# Editing a minibinder against a DUF3467 domain-containing protein

The surface covered by the binder in this study is a stretch of β-strands and their neighbouring loops on a DUF3467 domain-containing protein from Bacteroidota. Every structure and effect reported here came from computer prediction, not measurement.

Target sequence: MGNNRINIEVPEEVADGEYANLAMISHSKSDFVFDFIRILPGLPKAKVKSRVIMTPEHAKRLAHALGENVSRYENQHGTIDSGSVTPDINLGPTAEA

Starting minibinder, 63 residues: DDSDLEISVVPLLPESEKNDKNFILLETKDVEYKFKGKTVSFKAALYKDKKSNIIYIVGVDKQ

The predicted pose of the binder on its target:
């Protein structure tokens, strides 16, 4: 009974995570696949940095749980602007002349 | 043959933000992604956020 415990650890090689600027989400009848990719200027190729595969049922549960987590975050910290990065202020107005 | 396969492209920055003066367009790339015998081709604009130096992809046009 006590020997059925599973400890979950974050190993050093994944602890920093992966920067990604592109995700490709694919599905078929049996699988959802999430490819996280970083495309950099000047490089001729980009490689998938992380691939996660799950069943359609699990993907649906993940989407729901993520939505709930985002909602709790917004309740505590305010609405996320998911459609943009906040623009910088234009410091050089032309109205003086 | 995976004729039921659907592939979605998820950029981090929406196309409407690509004209913001806080972002510098670095280059536009033709991207090819292949999975299970299907190919997705699209154009991606790479922008740099002047404040964070993070590279974003903005505005994808599927073929």
């Amino acid at each position: 009974m006590g020997n059925n415990r599973i400890n979950i650890e974050v190993p050093e090689e994944v602890a920093d995570g992966e920067y990604a600027n592109l995700a490709m989400i694919s599905h078929s009848k049996s699988d959802f696949v999430f490819d996280f990719i970083r495309i950099l200027p000047g490089l001729p190729k980009a490689k998938v940095k992380s691939r996660v595969i799950m069943t359609p049922e699990h993907a649906k549960r993940l989407a729901h749980a993520l939505g709930e987590n985002v909602s709790r975050y917004e309740n505590q910290h305010g609405t996320i602007d998911s459609g943009s990065v906040t623009p910088d202020i234009n410091l050089g107005p032309t109205a003086e002349a | 043959d995976d004729s039921d396969l659907e592939i979605s492209v998820v950029p981090l920055l929406p196309e409407s933000e690509k004209n913001d003066k806080n972002f510098i367009l670095l280059e536009t790339k033709d991207v090819e992604y292949k999975f299970k015998g299907k190919t997705v081709s699209f154009k991606a604009a790479l922008y740099k956020d002047k404040k964070s130096n993070i590279i974003y992809i903005v505005g994808v046009d599927k073929q």

The starting design had no reliable bound pose. It served as the first working design, the best sequence so far, on which each candidate was built and against which it was judged. Edits always refer to the binder, and target residues are marked as such.

## D4H+D20E+K21H+L46G

For D4H+D20E+K21H+L46G, the predicted outcome was a loss of affinity. Three edits lay in loops, while L46G removed a side chain from the third strand. Neither sequence docked convincingly, so contacts could not explain the loss.

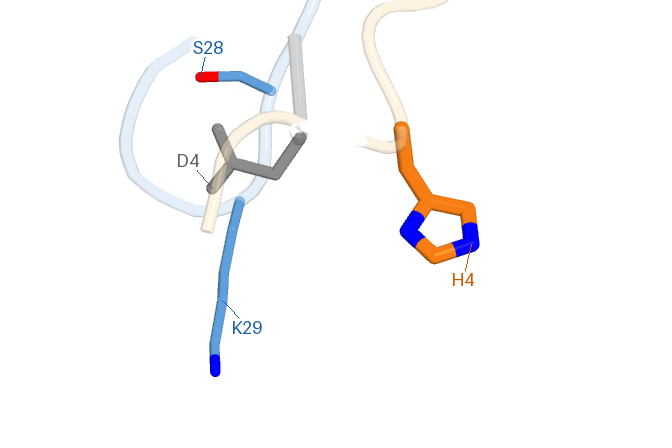
D4H near target S28 and K29, with the old side chain in gray, the new one in orange and target residues in blue. Dashes in these pictures mark polar contacts in a single prediction; a bond that most other predictions lack is treated as absent in the text.

## I7L+P11I+K21R+K51R

Against the target, I7L+P11I+K21R+K51R made for a worse predicted binder. Two edits changed the first strand and two exchanged loop lysines for arginines. Again there was no dependable pose to interpret, and the starting design stayed.

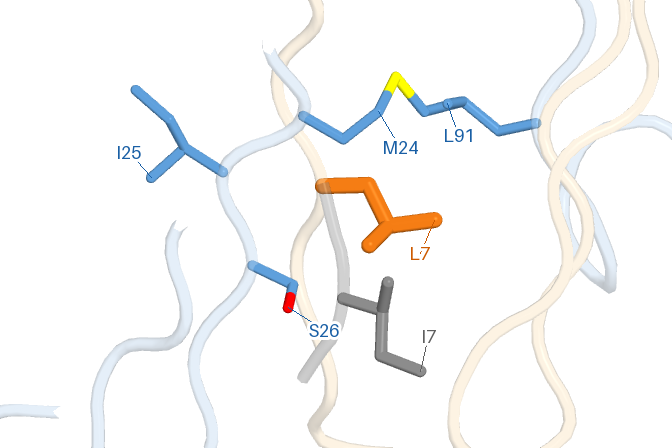
I7L with target M24, I25, S26 and L91.

## L12S+Y56H+I57V

In the L12S+Y56H+I57V variant, the modelled bond with the target was stronger than in the working design. A defined pose appeared. Loop residue S12 packed against target N21 and made two hydrogen bonds to its backbone, one from its own backbone. On the fourth strand, V57 rested against target N21 and I39, while H56 only grazed target N21.

Serine's small, polar side chain plausibly suited this exposed backbone, although no edit could be credited alone. All three were carried forward.

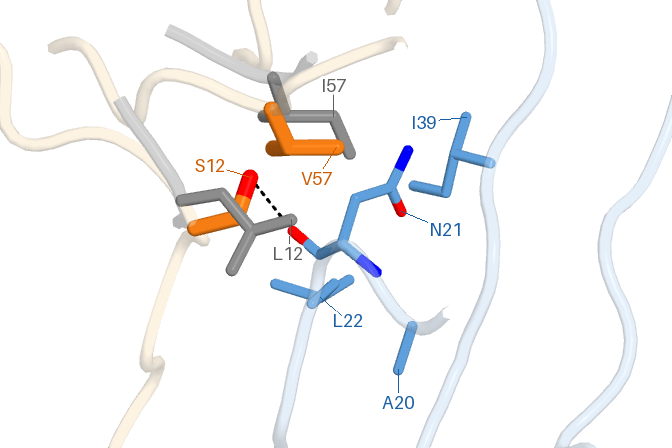
L12S and I57V with target A20, N21, L22 and I39.

## S12L+E17I+F35H+V57I

The predicted outcome of S12L+E17I+F35H+V57I was a loss of affinity. L12 lay against target A20, N21 and L22 but lacked serine's hydrogen bonds. In the helix, I17 lost the contacts with target S82 and G83. On the second strand, F35 had touched target S26, V33 and R51, whereas H35 kept only target V33. I57 retained valine's partners. Either the lost bonds or the reduced packing could have mattered, and the set was dropped.

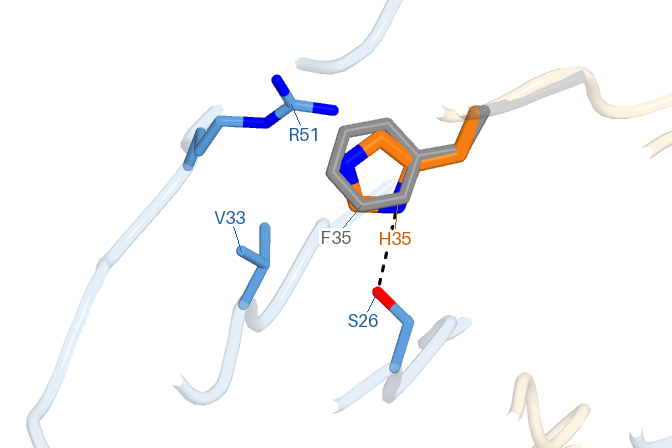
F35H with target S26, V33 and R51, the old binder overlaid on the new pose.

## K36R

K36R made for a better predicted binder. The loop lysine had no persistent partner, but arginine formed a salt bridge with target D31. Both are positive, so the gain probably came from arginine's longer reach and broad guanidinium group, which pairs well with a carboxylate. R36 joined the working design.

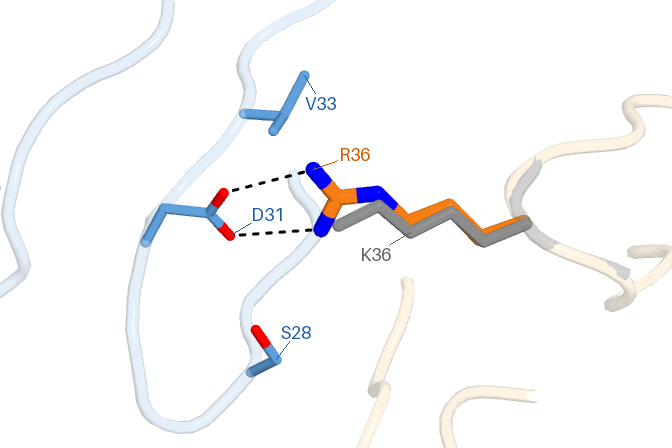
K36R with target S28, D31 and V33.

## L46H

With L46H, the modelled bond was far weaker than in the working design. Like leucine, histidine packed against target I39, L40 and P41. However, binder V57 lost touch with target I39, and binder K29 lost its hydrogen bond to the backbone of target L40. A rigid, partly polar ring seemed a poor replacement for leucine on this hydrophobic patch, and L46 stayed.

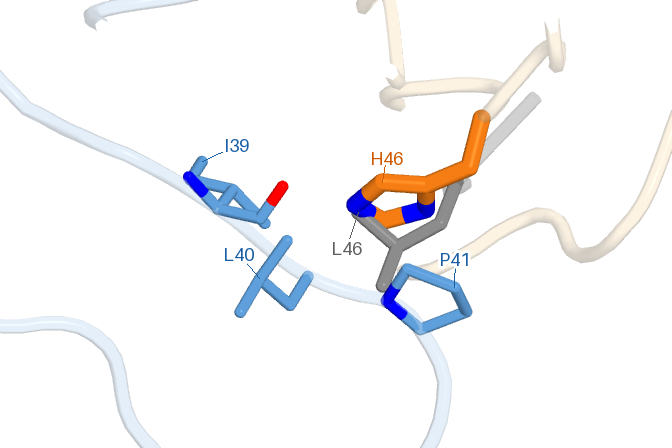
L46H with target I39, L40 and P41.

## S8A+S12L+E27Q+K29E

For S8A+S12L+E27Q+K29E, the prediction was a large loss of affinity. The pose itself became unreliable. Previously, S8 and S12 had paired with the backbone of target I25 and N21. On the second strand, E27 had packed on target P41 and hydrogen-bonded to the backbone of target G42, while K29 had bonded to that of target L40 and L43.

Reversing the charge at position 29 removed a donor suited to backbone carbonyls. With several anchors edited together, though, blame could not be assigned. None of the edits was kept.

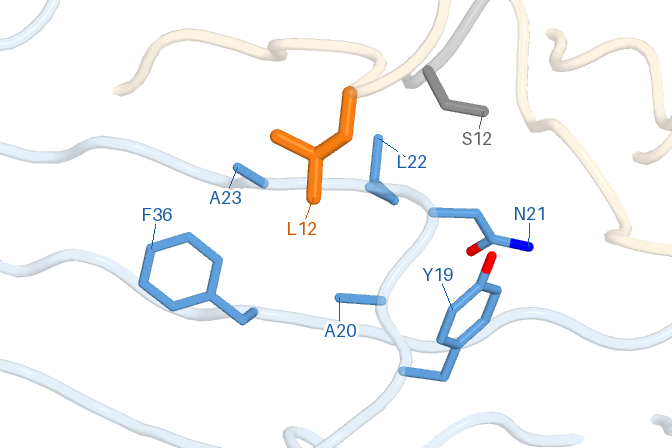
S12L with target Y19, A20, N21, L22, A23 and F36.

## L46Y

Against the target, L46Y made for a much worse predicted binder. Tyrosine still met target I39, L40 and P41, and binder K29 again lost its bond to target L40. Two different rings had now reached leucine's partners and fared badly, suggesting that this site depended on a compact aliphatic shape. Leucine was retained.

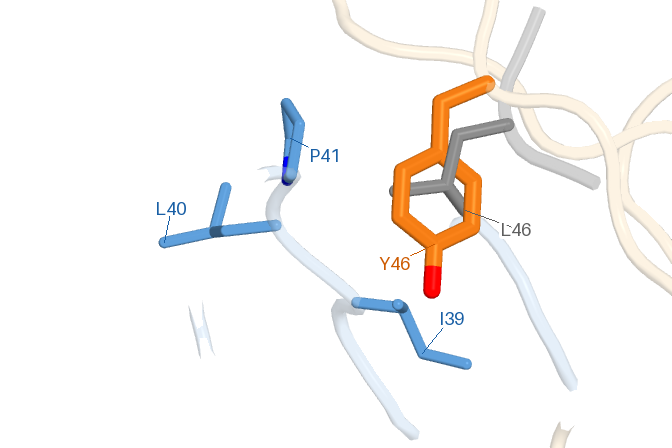
L46Y with target I39, L40 and P41.

## H56W

In the H56W variant, the computed bond was weaker than in the working design. Histidine had just brushed target N21, and tryptophan found no stable contact. The bond from binder K29 to target L40 also disappeared. The bulky indole may have disturbed its neighbours, but the contacts gave no clear explanation. H56 stayed.

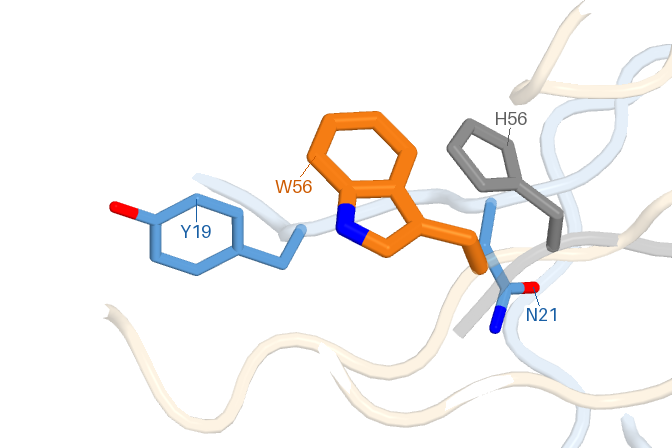
H56W with target Y19 and N21.

## F35L

The predicted outcome of F35L was essentially no change in affinity. Leucine kept target V33 but gave up target S26 and R51. Elsewhere, binder L5 gained target H27, while binder V40 lost target M24 and binder K29 lost its bond to target L40. An aromatic ring was apparently unnecessary if a sizeable nonpolar group still covered target V33. Without a gain, F35 stayed.

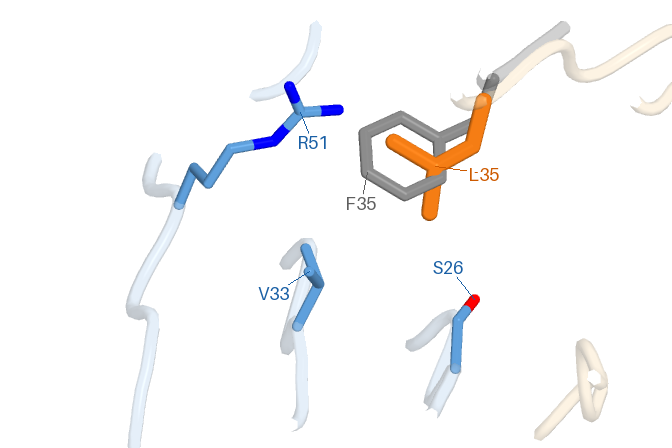
F35L with target S26, V33 and R51.

## L5D+E17P+F42Y

L5D+E17P+F42Y left the binder about unchanged in predicted strength. D5 lost leucine's faint contacts with target S26 and H27, P17 lost target S82, and Y42 on the third strand loosened against target L22. Binder D4 and E6 also lost interactions along target H27 to K29, while binder I7 gained target M24. These contacts may have been dispensable, or the effects may have cancelled. The candidate was not adopted.

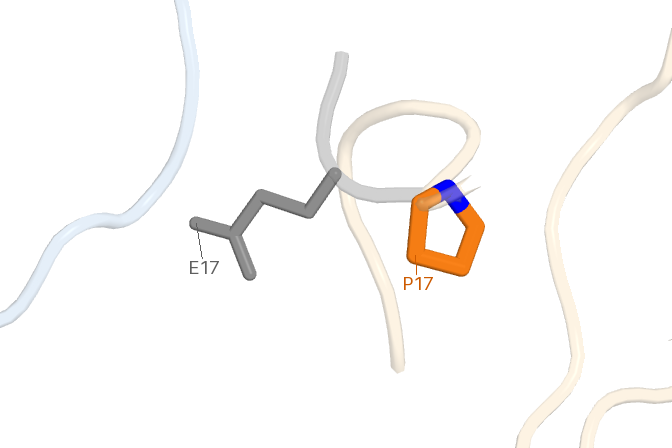
E17P, with the old binder overlaid on the new pose and no target residue close enough to draw.

## E6Q+S12T+E17D

In the E6Q+S12T+E17D variant, the modelled bond was weaker than in the working design. Q6 preserved both backbone pairing and packing with target H27. T12 still touched target N21 but lost both hydrogen bonds, despite having a hydroxyl, perhaps because its extra methyl altered the fit. D17 traded contact with target S82 for a negative charge near target D81. Lost bonds and repulsion were both plausible costs, and the edits were discarded.

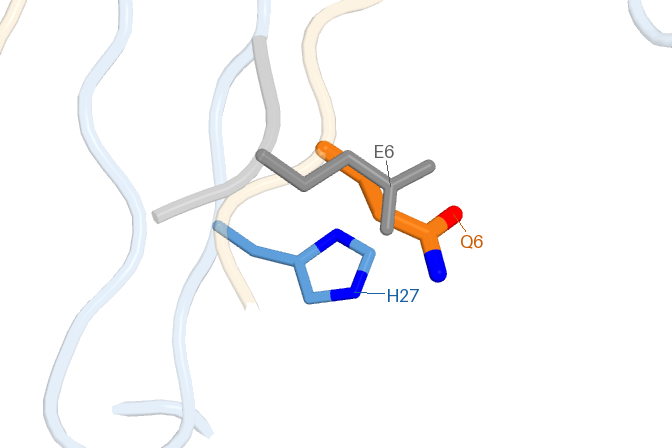
E6Q with target H27.

## F35V

For F35V, the predicted outcome was a large loss of affinity. Valine only skimmed target S26 and R51 and no longer reached target V33. Binder D4 also let go of target S28 and K29, and binder K29 lost its bond to target L40. Since leucine had been tolerated, hydrophobicity alone seemed insufficient: the side chain also needed length. F35 remained.

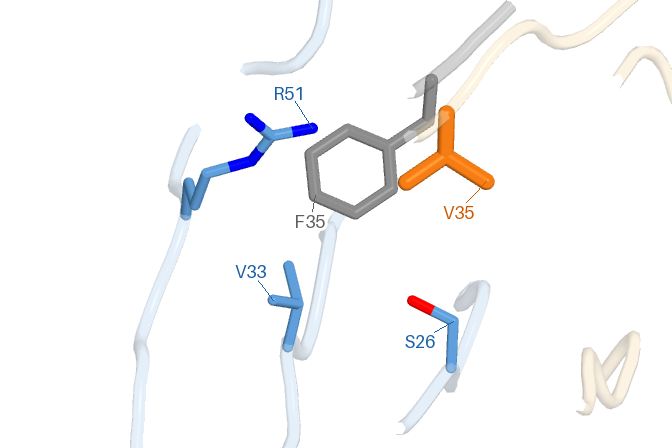
F35V with target S26, V33 and R51.

## E17S

Against the target, E17S made for a better predicted binder. Glutamate had packed on target S82, whereas serine made no lasting contact, and nearby binder P14 gained target G83. Removing a negative charge from the vicinity of target D81 may have helped that loop settle against the binder.

Binder K29 lost its bond to target L40 here too, so that loss alone was a doubtful explanation for earlier setbacks. S17 was carried forward.

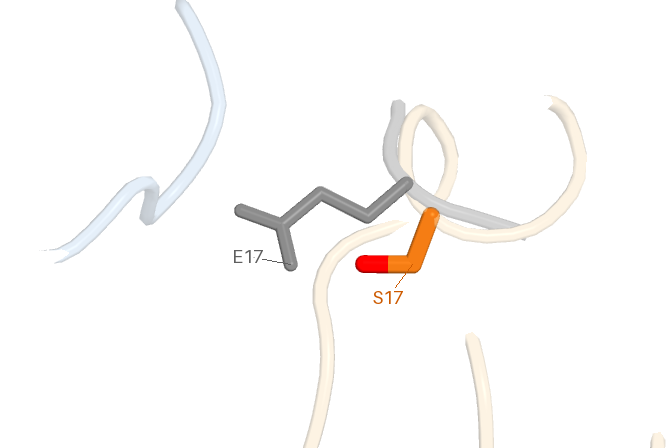
E17S, with the old binder overlaid on the new pose and no target residue near enough to show.

## D4N+E6Y+I7W+P14L

With D4N+E6Y+I7W+P14L, the computed bond was far weaker than in the working design. N4 lost the packing on target S28 and the hydrogen bond to the backbone of target K29. Y6 kept the pairing with target H27. W7 turned light contacts into packing on target S26 and T94, and L14 added target D81 to proline's partners. Meanwhile, binder F35 lost target S26, possibly crowded out by tryptophan. The added bulk did not pay off as a set, and it was rejected.

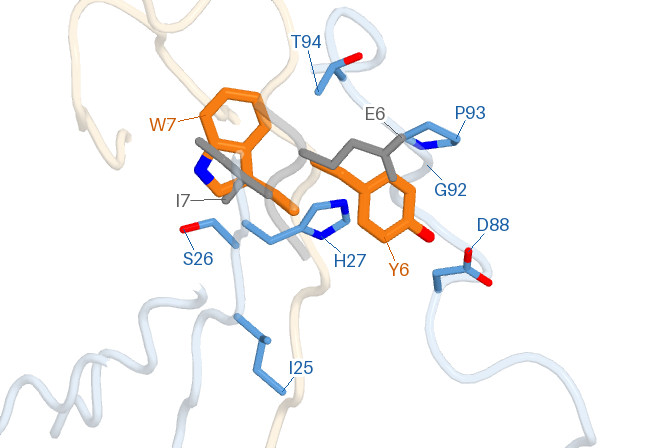
E6Y and I7W with target I25, S26, H27, D88, G92, P93 and T94.

## S8D+K29V+F35A

The prediction for S8D+K29V+F35A was a large loss of affinity. D8 kept its backbone pairing with target I25 but lost a hydrogen bond to the backbone of target N90. V29 hardly reached target I39, where lysine had packed on target I39 and P41 and bonded to the backbone of target L43. A35 lost all of phenylalanine's contacts. The result fitted the need for length at position 35, though all three edits could have contributed. None was kept.

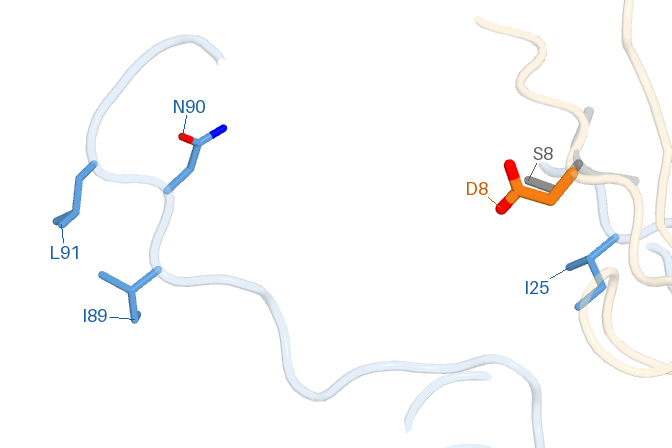
S8D with target I25, I89, N90 and L91.

## A44V+K48R+I54L+V58L

A44V+K48R+I54L+V58L made for a better predicted binder. Among these third- and fourth-strand positions, only L54 held a steady contact, packing on target Y19 as isoleucine had. V44 lost a marginal contact with target I39.

Elsewhere, binder S16 gained a hydrogen bond to target D81 and the backbone of binder I55 gained one to target Y19, while binder L46 lost target L40. The benefit may have come indirectly, from repacking the binder's sheet. All four edits entered the working design.

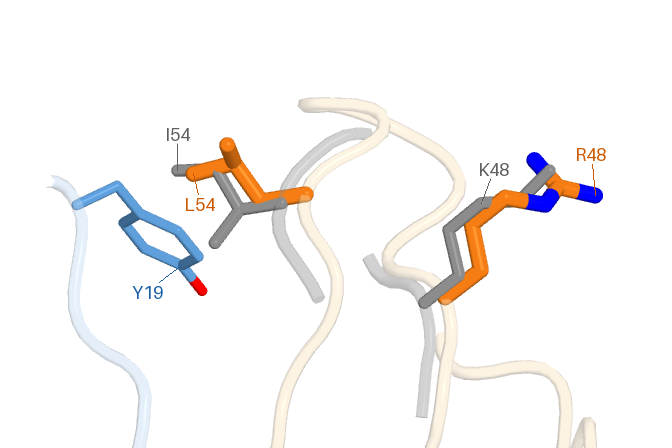
I54L and K48R with target Y19.

## D61S

In the D61S variant, the modelled bond was about as strong as in the working design. Neither residue at this loop position engaged the target steadily. The bond from binder S16 to target D81 vanished without evident cost, suggesting that it contributed little by itself. D61 stayed.

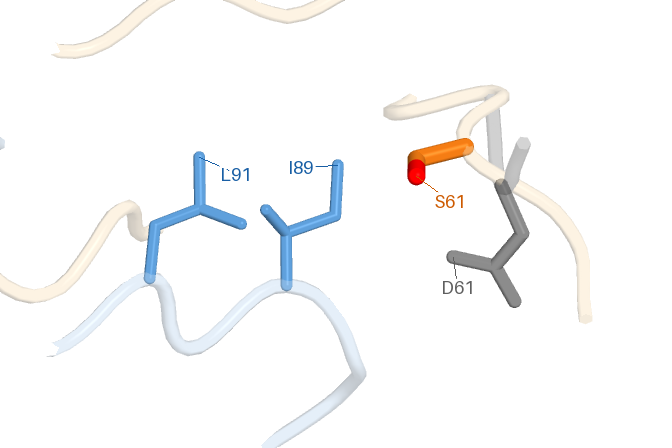
D61S with target I89 and L91.

## F23Y+V31A+S52T

For F23Y+V31A+S52T, the predicted outcome was little or no change in affinity. Positions 23 and 52 had no persistent target contact before or after, and A31 lost only valine's slight touch on target I39. These positions appeared peripheral, and the working design was retained.

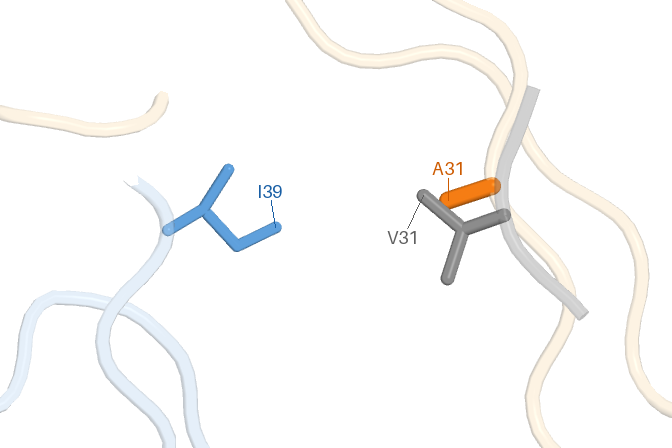
V31A with target I39.

## The final design

The best design carried L12S+E17S+K36R+A44V+K48R+I54L+Y56H+I57V+V58L. It had a well-defined modelled interface and was predicted to bind far better than the start.

Final sequence: DDSDLEISVVPSLPESSKNDKNFILLETKDVEYKFRGKTVSFKVALYRDKKSNLIHVLGVDKQ

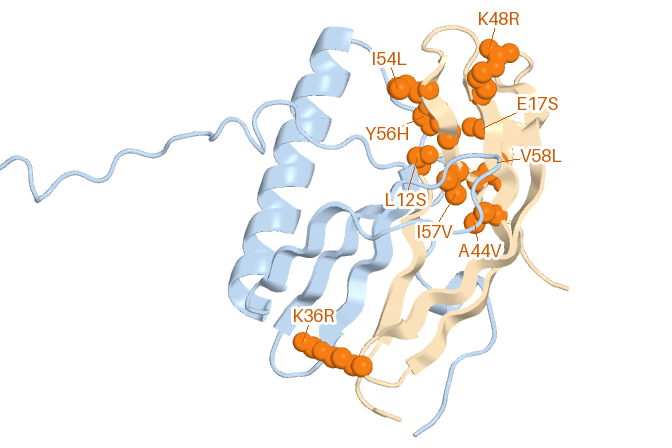
The final complex, with the target in pale blue, the binder in pale orange and side chains that differ from the start as orange spheres.

## What the predictions favor on this target

The predictions favored a binder that paired with the target's strand backbone: binder E6, S8, V10 and S12 with target H27, I25, A23 and N21, respectively. At position 12, only serine made the hydrogen bonds to target N21.

Nonpolar packing flanked that pairing. Binder position 46 favored leucine against target I39 and P41, supported by binder I55 and V57. Position 35 needed a long hydrophobic side chain, phenylalanine or leucine, over target V33. Binder V9, Y33 and F42 covered target M24, and binder L54 met target Y19, although none was tested alone.

Around the rim, the models favored arginine at binder position 36 for target D31 and a small neutral serine at 17. Binder E27 and K29 supplied hydrogen bonds to the backbone of target G42 and L43.

The predictions argued against histidine or tyrosine at binder position 46, short side chains at 35 and tryptophan at 56. More tentatively, they also disfavored an acid near target D81 and the replacement of binder S12 or K29.